Reshaping a nanobody against a bacterial acylphosphatase

The target was an acylphosphatase from Candidatus Beckwithbacteria bacterium: MKKHLNITITGRVQGVGFRFFVKSLATKFNLSGFVKNQINGSVYLEIEGDTPNIEEFLVKIKQGPRNAKVQDFKIEEVKIKNFASFEILR

The binder began as this nanobody of 118 residues: EVQLVESGGGLVQPGGSLRLSCTASGMISGFNAFGWYRQAPGNQRELAATIFGRSVPIYADSVKGRFTISRDKNTVYLQMNSLKPEDTAVYYCHLLDLGGGSELARYWGQGTQVTVSS

The two are predicted to dock like this:
């Protein structure tokens, strides 16, 4: 069953290659959506895909790239938007 | 090295309730997803409900509003209300643990039968 999650990630997550790390994992787990930095220093992403793939993605994303420190996730489930690919946004 | 011990399955009539529990033995050392998959005869195993970390539940659409997942340390519970014949399946406890390394560790229970029949 396909789901859509809106996710805000806090911590030391900007300026550390986090958006590229997110896109790499999303591609690996066949997830679509986007990721972007927010003005308040957090990273915001939306993902769509099968729940088992989302499960692996979320567990892996907690690790982050080398210089990141993921502190918390804020997650909201919303309706499917049918993204065609996964993109990094400005 | 984690073992999952399930309990709480059985036979109930439509509209009935069951509560499943699963306790993980051993050390869960990292960020994890802890919950339940189910497999009906002739079907693939599918997610029923899971908790990410200690606080974020995700449910299959088919069980939303009827099932509630909760967690107390190393034990996860699935409260199943308003059961339907379509909920008949083997329910497997599932733990996906990041651990201290870079590889995910995946654990399954032996499964517990839930049968909803009049």
């Amino acid at each position: 069953m396909k789901k859509h999650l809106n996710i805000t990630i806090t911590g030391r997550v900007q300026g550390v290659g986090f958006r590229f790390f997110v896109k790499s994992l999303a591609t690996k787990f066949n997830l679509s959506g986007f990721v972007k930095n927010q003005i308040n220093g957090s990273v915001y992403l939306e993902i769509e895909g099968d729940t088992p793939n989302i499960e692996e993605f979320l567990v892996k994303i907690k690790q982050g790239p080398r210089n990141a420190k993921v502190q918390d996730f804020k997650i909201e489930e919303v309706k499917i938007k049918n993204f065609a690919s996964f993109e990094i946004l400005r | 090295e984690v073992q999952l011990v399930e309990s709480g399955g059985g036979l109930v009539q439509p509209g009935g309730s069951l509560r499943l529990s699963c306790t993980a033995s051993g050390m869960i050392s990292g960020f994890n997803a802890f919950g339940w998959y189910r497999q009906a005869p002739g079907n693939q195993r599918e997610l029923a409900a899971t908790i990410f970390g200690r606080s974020v539940p995700i449910y299959a659409d088919s069980v939303k509003g009827r099932f509630t997942i909760s967690r107390d340390k190393n034990t996860v519970y699935l409260q199943m209300n308003s059961l339907k014949p379509e909920d008949t399946a083997v329910y497997y406890c599932h733990l996906l643990d990041l651990g201290g390394g870079s590889e995910l560790a995946r654990y399954w229970g032996q499964g517990t039968q839930v049968t909803v029949s009049s």

The site lay mainly along a target helix, from Thr51 to Gln63, and on neighbouring strands carrying Lys3, Phe73 and Ile75. Numbering here runs sequentially along each chain and follows no antibody scheme. Nothing was measured: every structure was predicted, and each swap's effect was inferred from the modelled interface. Each mutant was built on the best design so far, the incumbent, and compared with it.

The first mutant, Leu96→Arg with Arg106→Tyr in the binder's CDR3 loop, ranked far worse. Leu96 had rested against the target's Glu55 and Val59, while Arg106 had formed a salt bridge with its Glu56. The mutant could not be placed reliably, so the cost of putting a charge beside valine, or of losing the bridge, remained conjecture.

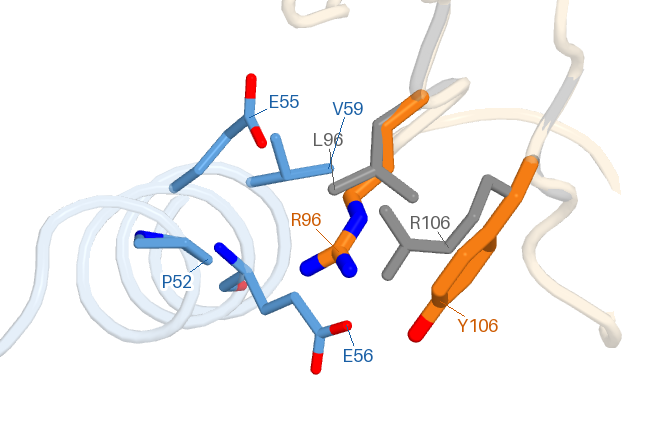
Leu96→Arg and Arg106→Tyr are overlaid on the earlier pose near target Glu55, Glu56 and Val59, with old side chains gray, new ones orange and target residues blue. In every panel, a dashed line is a polar contact in that particular model; the text goes by what most predictions agree on, which may be fewer bonds.

Phe31→Leu in CDR1, with Gly101→Leu in CDR3, was predicted to destabilize the complex severely. Phe31 had leaned on the target's Phe73, whereas Gly101 had no stable partner. No trustworthy arrangement emerged; perhaps the aromatic pairing mattered, or the loop needed glycine's flexibility.

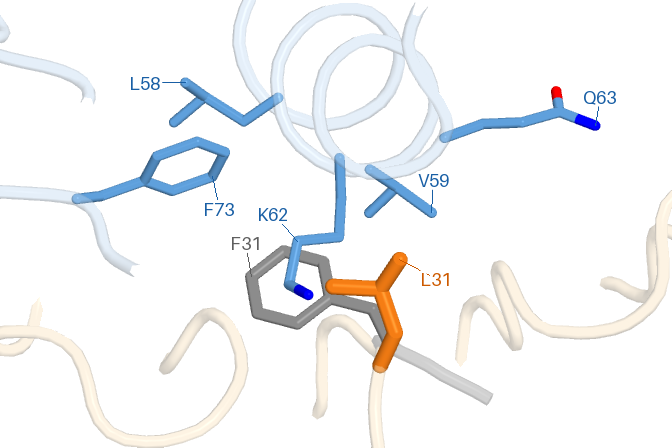
Phe31→Leu is overlaid on the earlier pose beside target Val59, Lys62 and Phe73.

With Val56→Gln in CDR2 and Leu96→Gly, the nanobody was far less likely to bind, by the model. Val56 had only grazed the target's Ile75, so removing the leucine that covered the target helix seemed the likelier cause, although there was no dependable structure to check.

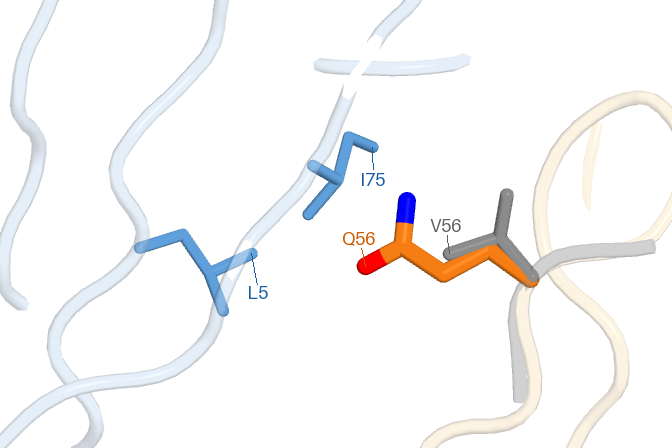
Val56→Gln is superimposed on the earlier pose near target Leu5 and Ile75.

Phe52→Thr in CDR2, together with Gly101→Arg, was expected to hurt badly. The ring of Phe52 had lain against the target's Glu55, and a small polar threonine would presumably cover less surface. The binding geometry was again uncertain, and the arginine may have shared the blame.

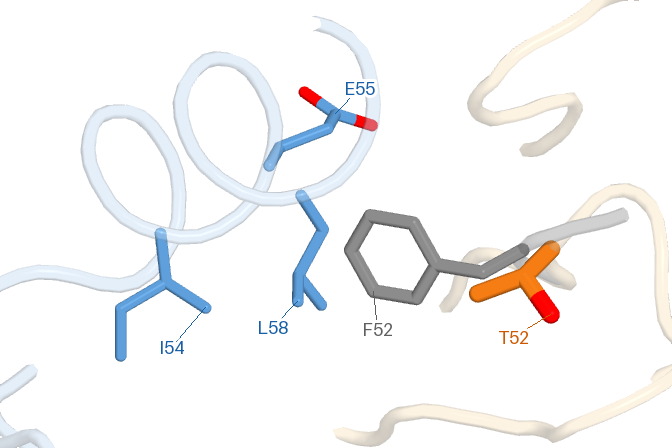
Phe52→Thr is set on the earlier pose beside target Ile54, Glu55 and Leu58.

Pro57→Thr in CDR2 and Leu98→Gly in CDR3 ranked far better, and this mutant became the incumbent. Position 98 exchanged a hydrophobic contact with the target's Val59 for a backbone hydrogen bond to its Gln63, and the binder's Phe52 now reached Val59. Glycine may have let the loop settle closer to the helix. Neither residue at 57 held a steady target contact, but removing proline's backbone constraint could have contributed.

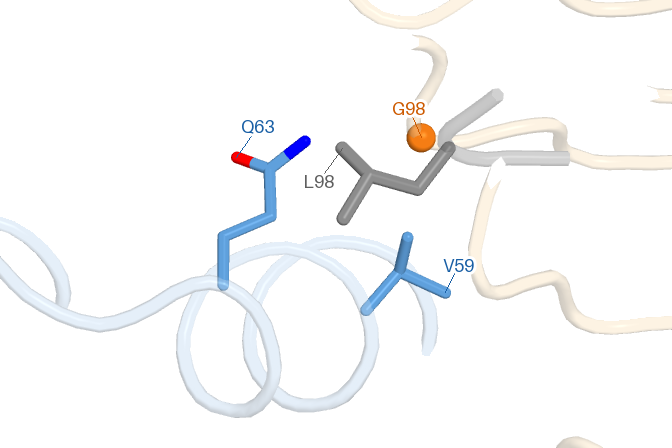
Leu98→Gly is shown with target Val59 and Gln63.

Gly99→Pro and Glu103→Asp, both in CDR3, were predicted to destabilize the complex. Gly99's backbone hydrogen bond to the target's Gln63 disappeared, as did the binder's Phe31 contact with target Phe73. Position 103 merely brushed target Lys60 either way. Proline, rigid and lacking an amide hydrogen, plausibly suited this backbone contact poorly.

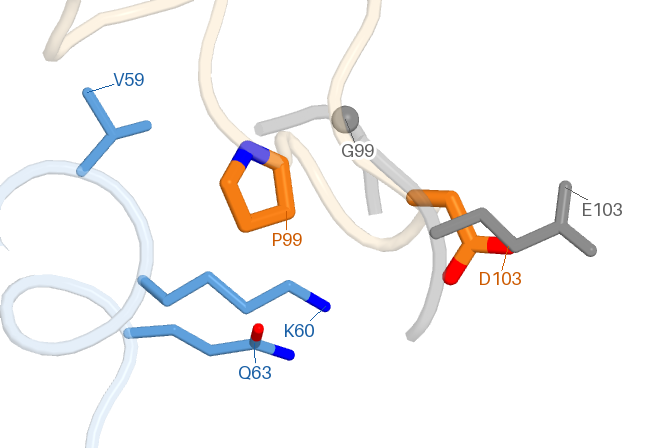
Gly99→Pro and Glu103→Asp appear beside target Val59, Lys60 and Gln63.

The mutant carrying Gly98→Ser and Gly101→Pro ranked worse. Ser98 touched the target's Gln63 without the earlier hydrogen bond, Pro101 lost a faint contact with target Lys60 and Gln63, and the binder's Ala33 left target Glu55. Either swap could have restricted the loop's shape.

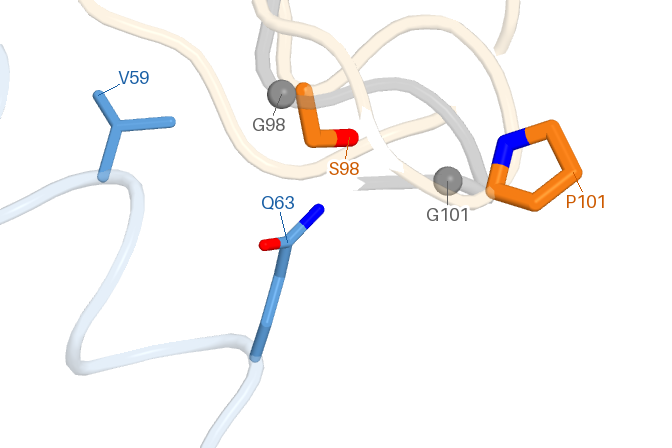
Gly98→Ser and Gly101→Pro are drawn with target Val59 and Gln63.

Ile58→Leu in CDR2 and Gly100→Pro in CDR3 were predicted to stabilize the complex, and both were carried forward. Leu58 lay against the target's Lys3 as isoleucine had, and Pro100 only skimmed its Lys60 and Gln63. Elsewhere, the binder's Gly98 gained a backbone hydrogen bond to Lys60 and its Leu104 reached target Phe29, while its Ser102 lost a bond to Lys60 and its Ala33 left Glu55. Proline may have fixed a useful turn, though neither swap was tested alone.

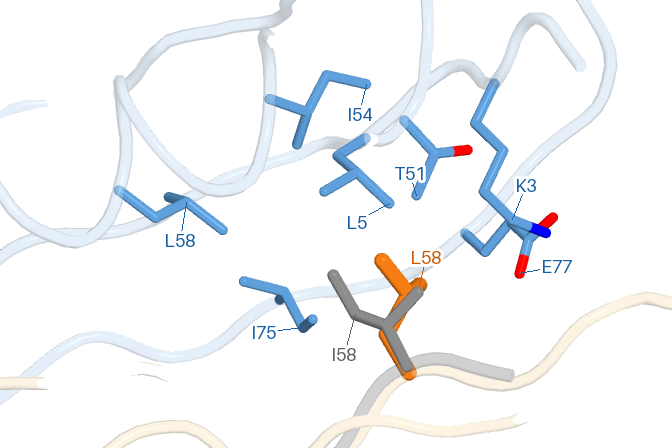
Ile58→Leu is shown among target Lys3, Leu5, Thr51 and Ile75.

Against this new incumbent, Thr50→Asn in CDR2 with Ser102→Ile in CDR3 was expected to hurt. Asn50 kept the hydrogen bond to the target's Glu55, Ile102 gained a backbone bond to its Lys60, and the binder's Arg106 added links to target Pro52 and Glu55. The salt bridge from binder Asp61 to target Lys3 was lost, but the contacts did not clearly explain the result.

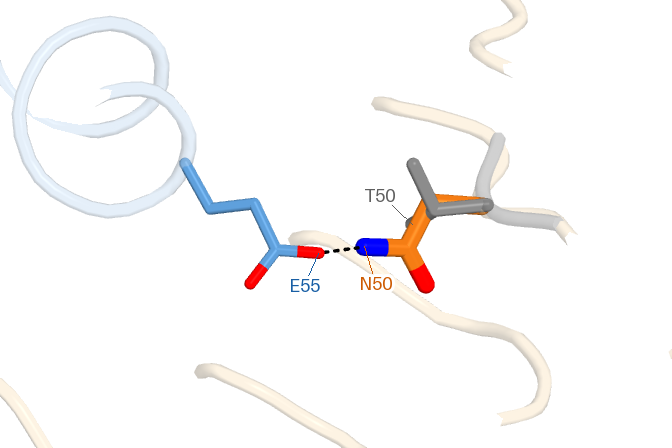
Thr50→Asn appears next to target Glu55.

Reverting Thr57→Pro while adding Asp97→Leu in CDR3 made binding less likely, by the model. Neither position did more than graze the target. Yet the binder's Tyr37, Val56 and Gly98 lost interactions with target Glu55, Phe73 and Lys60, respectively, despite gains at binder Ala33 and Gly99. That suggested an indirect effect through loop shape.

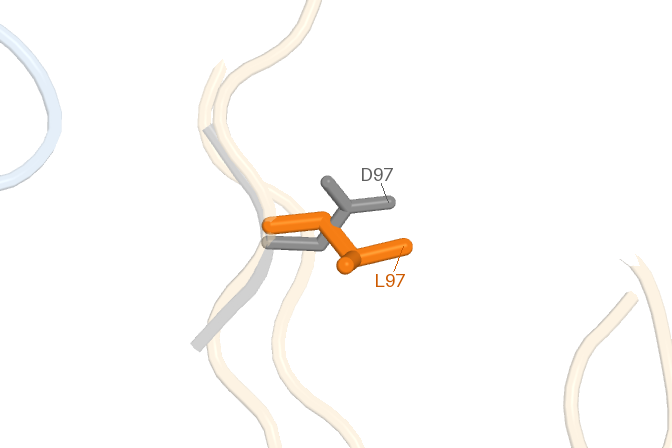
Asp97→Leu is shown with no target residue near enough to draw.

Leu96→Tyr with Gly101→Ser ranked far worse. Tyrosine kept the target's Glu56 and Val59 but lost its Glu55, and Ser101 gave up the backbone hydrogen bonds that glycine by then made to target Lys60 and Gln63. The binder's Val56 and Leu58 also lost contacts on the strands. Arginine, glycine and tyrosine at 96 had all accompanied large setbacks, hinting that leucine's size and shape fitted there.

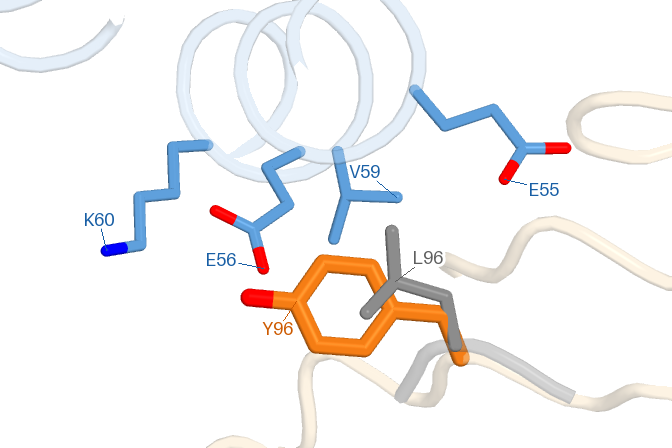
Leu96→Tyr is drawn against target Glu55, Glu56, Val59 and Lys60.

The binder swaps Leu58→Pro and Arg106→Pro were predicted to destabilize the complex greatly. They removed side chains that had met the target's Lys3 and paired with its Glu56, and the model found no convincing placement. Prolines might also have distorted the strands flanking these loops.

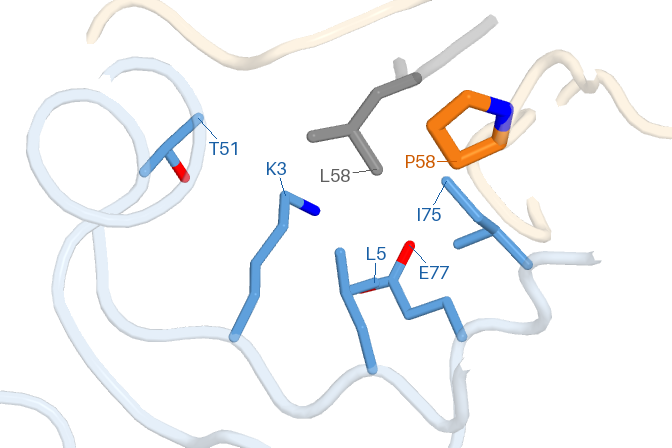
Leu58→Pro is overlaid on the earlier pose near target Lys3, Leu5, Ile75 and Glu77.

Tyr59→Leu in CDR2, paired with Gly99→His, ranked worse. Position 59 kept its backbone hydrogen bond to the target's Lys3, while the bond from position 99 moved from target Lys60 to Gln63. The binder's Gly98 and Gly101 also released Lys60, although Ser102 picked it up, and Leu104 left target Phe29. The damage therefore seemed to lie in CDR3.

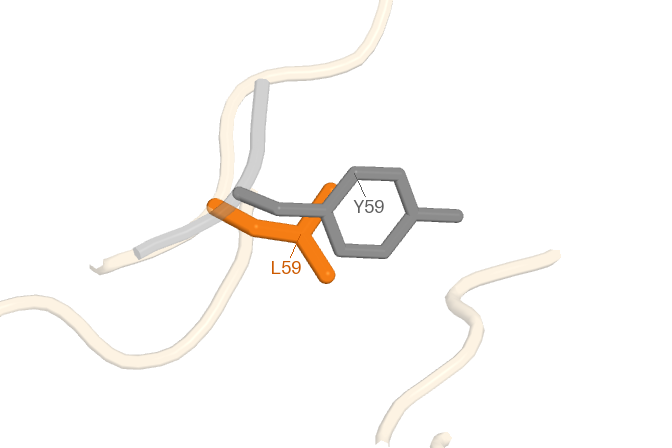
Tyr59→Leu appears without target residues, none being close enough to draw.

Gly98→Val and Arg106→Asn were expected to hurt. Valine gained side-chain contact with the target's Val59 and Gln63 but lost the backbone bond to its Lys60, as did the binder's Gly101. Short, neutral Asn106 hardly reached target Glu56. The new packing apparently could not repay the lost polar interactions.

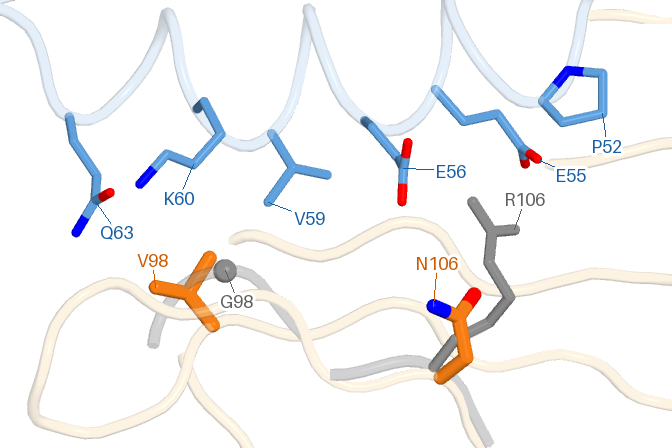
Gly98→Val and Arg106→Asn are shown along target Glu56, Val59, Lys60 and Gln63.

Gly99→Thr with Arg106→Tyr left the nanobody less likely to bind, by the model. Tyrosine still lay against the target's Glu56, offering a hydrogen bond in place of the salt bridge. Binder positions 98, 99 and 101 all lost their backbone bonds to target Lys60, with Gly98 turning to Gln63. Lost charge and a shifted loop were both plausible causes.

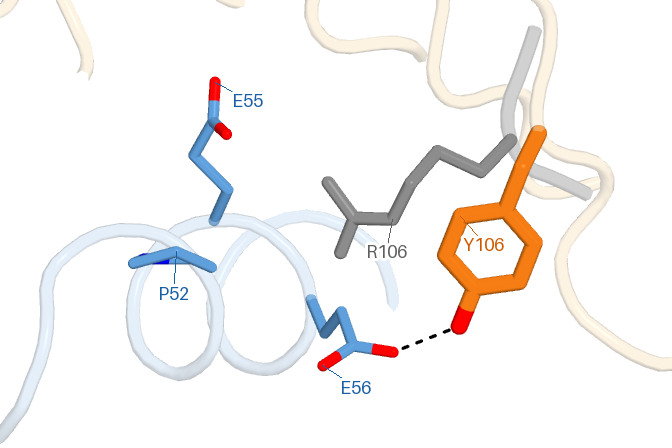
Arg106→Tyr is drawn beside target Pro52, Glu55 and Glu56.

Gly98→Asp with Gly101→Thr ranked worse. Aspartate formed a salt bridge with the target's Lys60, but both swapped positions lost their backbone hydrogen bonds to that lysine, and position 101 also lost target Gln63. Even a complementary charge seemed unable to replace what the glycines had offered.

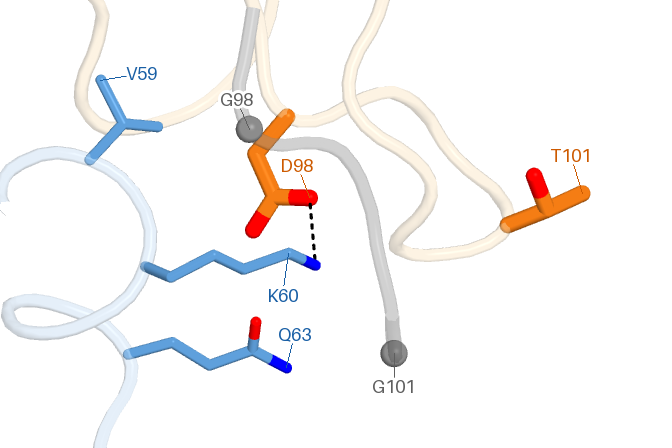
Gly98→Asp and Gly101→Thr appear with target Val59, Lys60 and Gln63.

The best design overall carried Pro57→Thr, Ile58→Leu, Leu98→Gly and Gly100→Pro. It ranked far better than the start, with a confidently predicted interface, and read: EVQLVESGGGLVQPGGSLRLSCTASGMISGFNAFGWYRQAPGNQRELAATIFGRSVTLYADSVKGRFTISRDKNTVYLQMNSLKPEDTAVYYCHLLDGGPGSELARYWGQGTQVTVSS

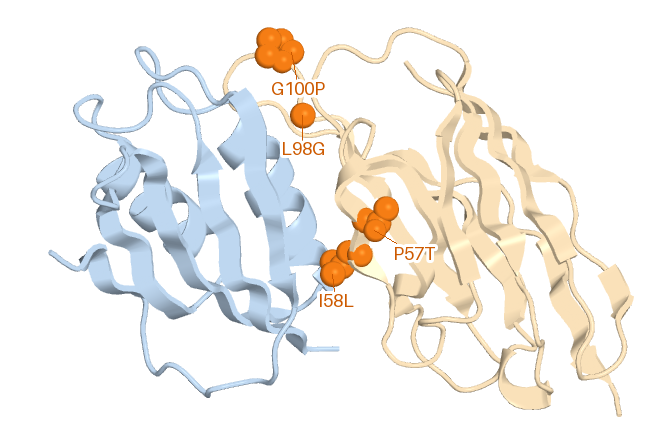
The whole final complex is shown with the target pale blue, the binder pale orange and side chains that differ from the start as orange spheres.

So what did this target want? Because swaps always came in pairs, each preference was an inference. The predictions favored hydrophobic cover around the target's Val59, supplied by aromatic binder residues at 31 and 52, which also met target Phe73, and by leucines at 96 and 104. They favored polar partners for the acidic part of the helix: the binder's Tyr37 and Thr50 for Glu55, and its positively charged Arg106 for Glu56. On the strands, the target's Lys3 was held by the binder's Leu58, Asp61 and Tyr59 backbone.

Near the target's Lys60 and Gln63, the predictions favored backbone hydrogen bonds from binder glycines at 98, 99 and 101, with proline accommodated at 100. They argued against putting side chains on those glycines, replacing Leu96, shrinking the aromatics, removing the charge at 106, or placing proline at 57 or 58.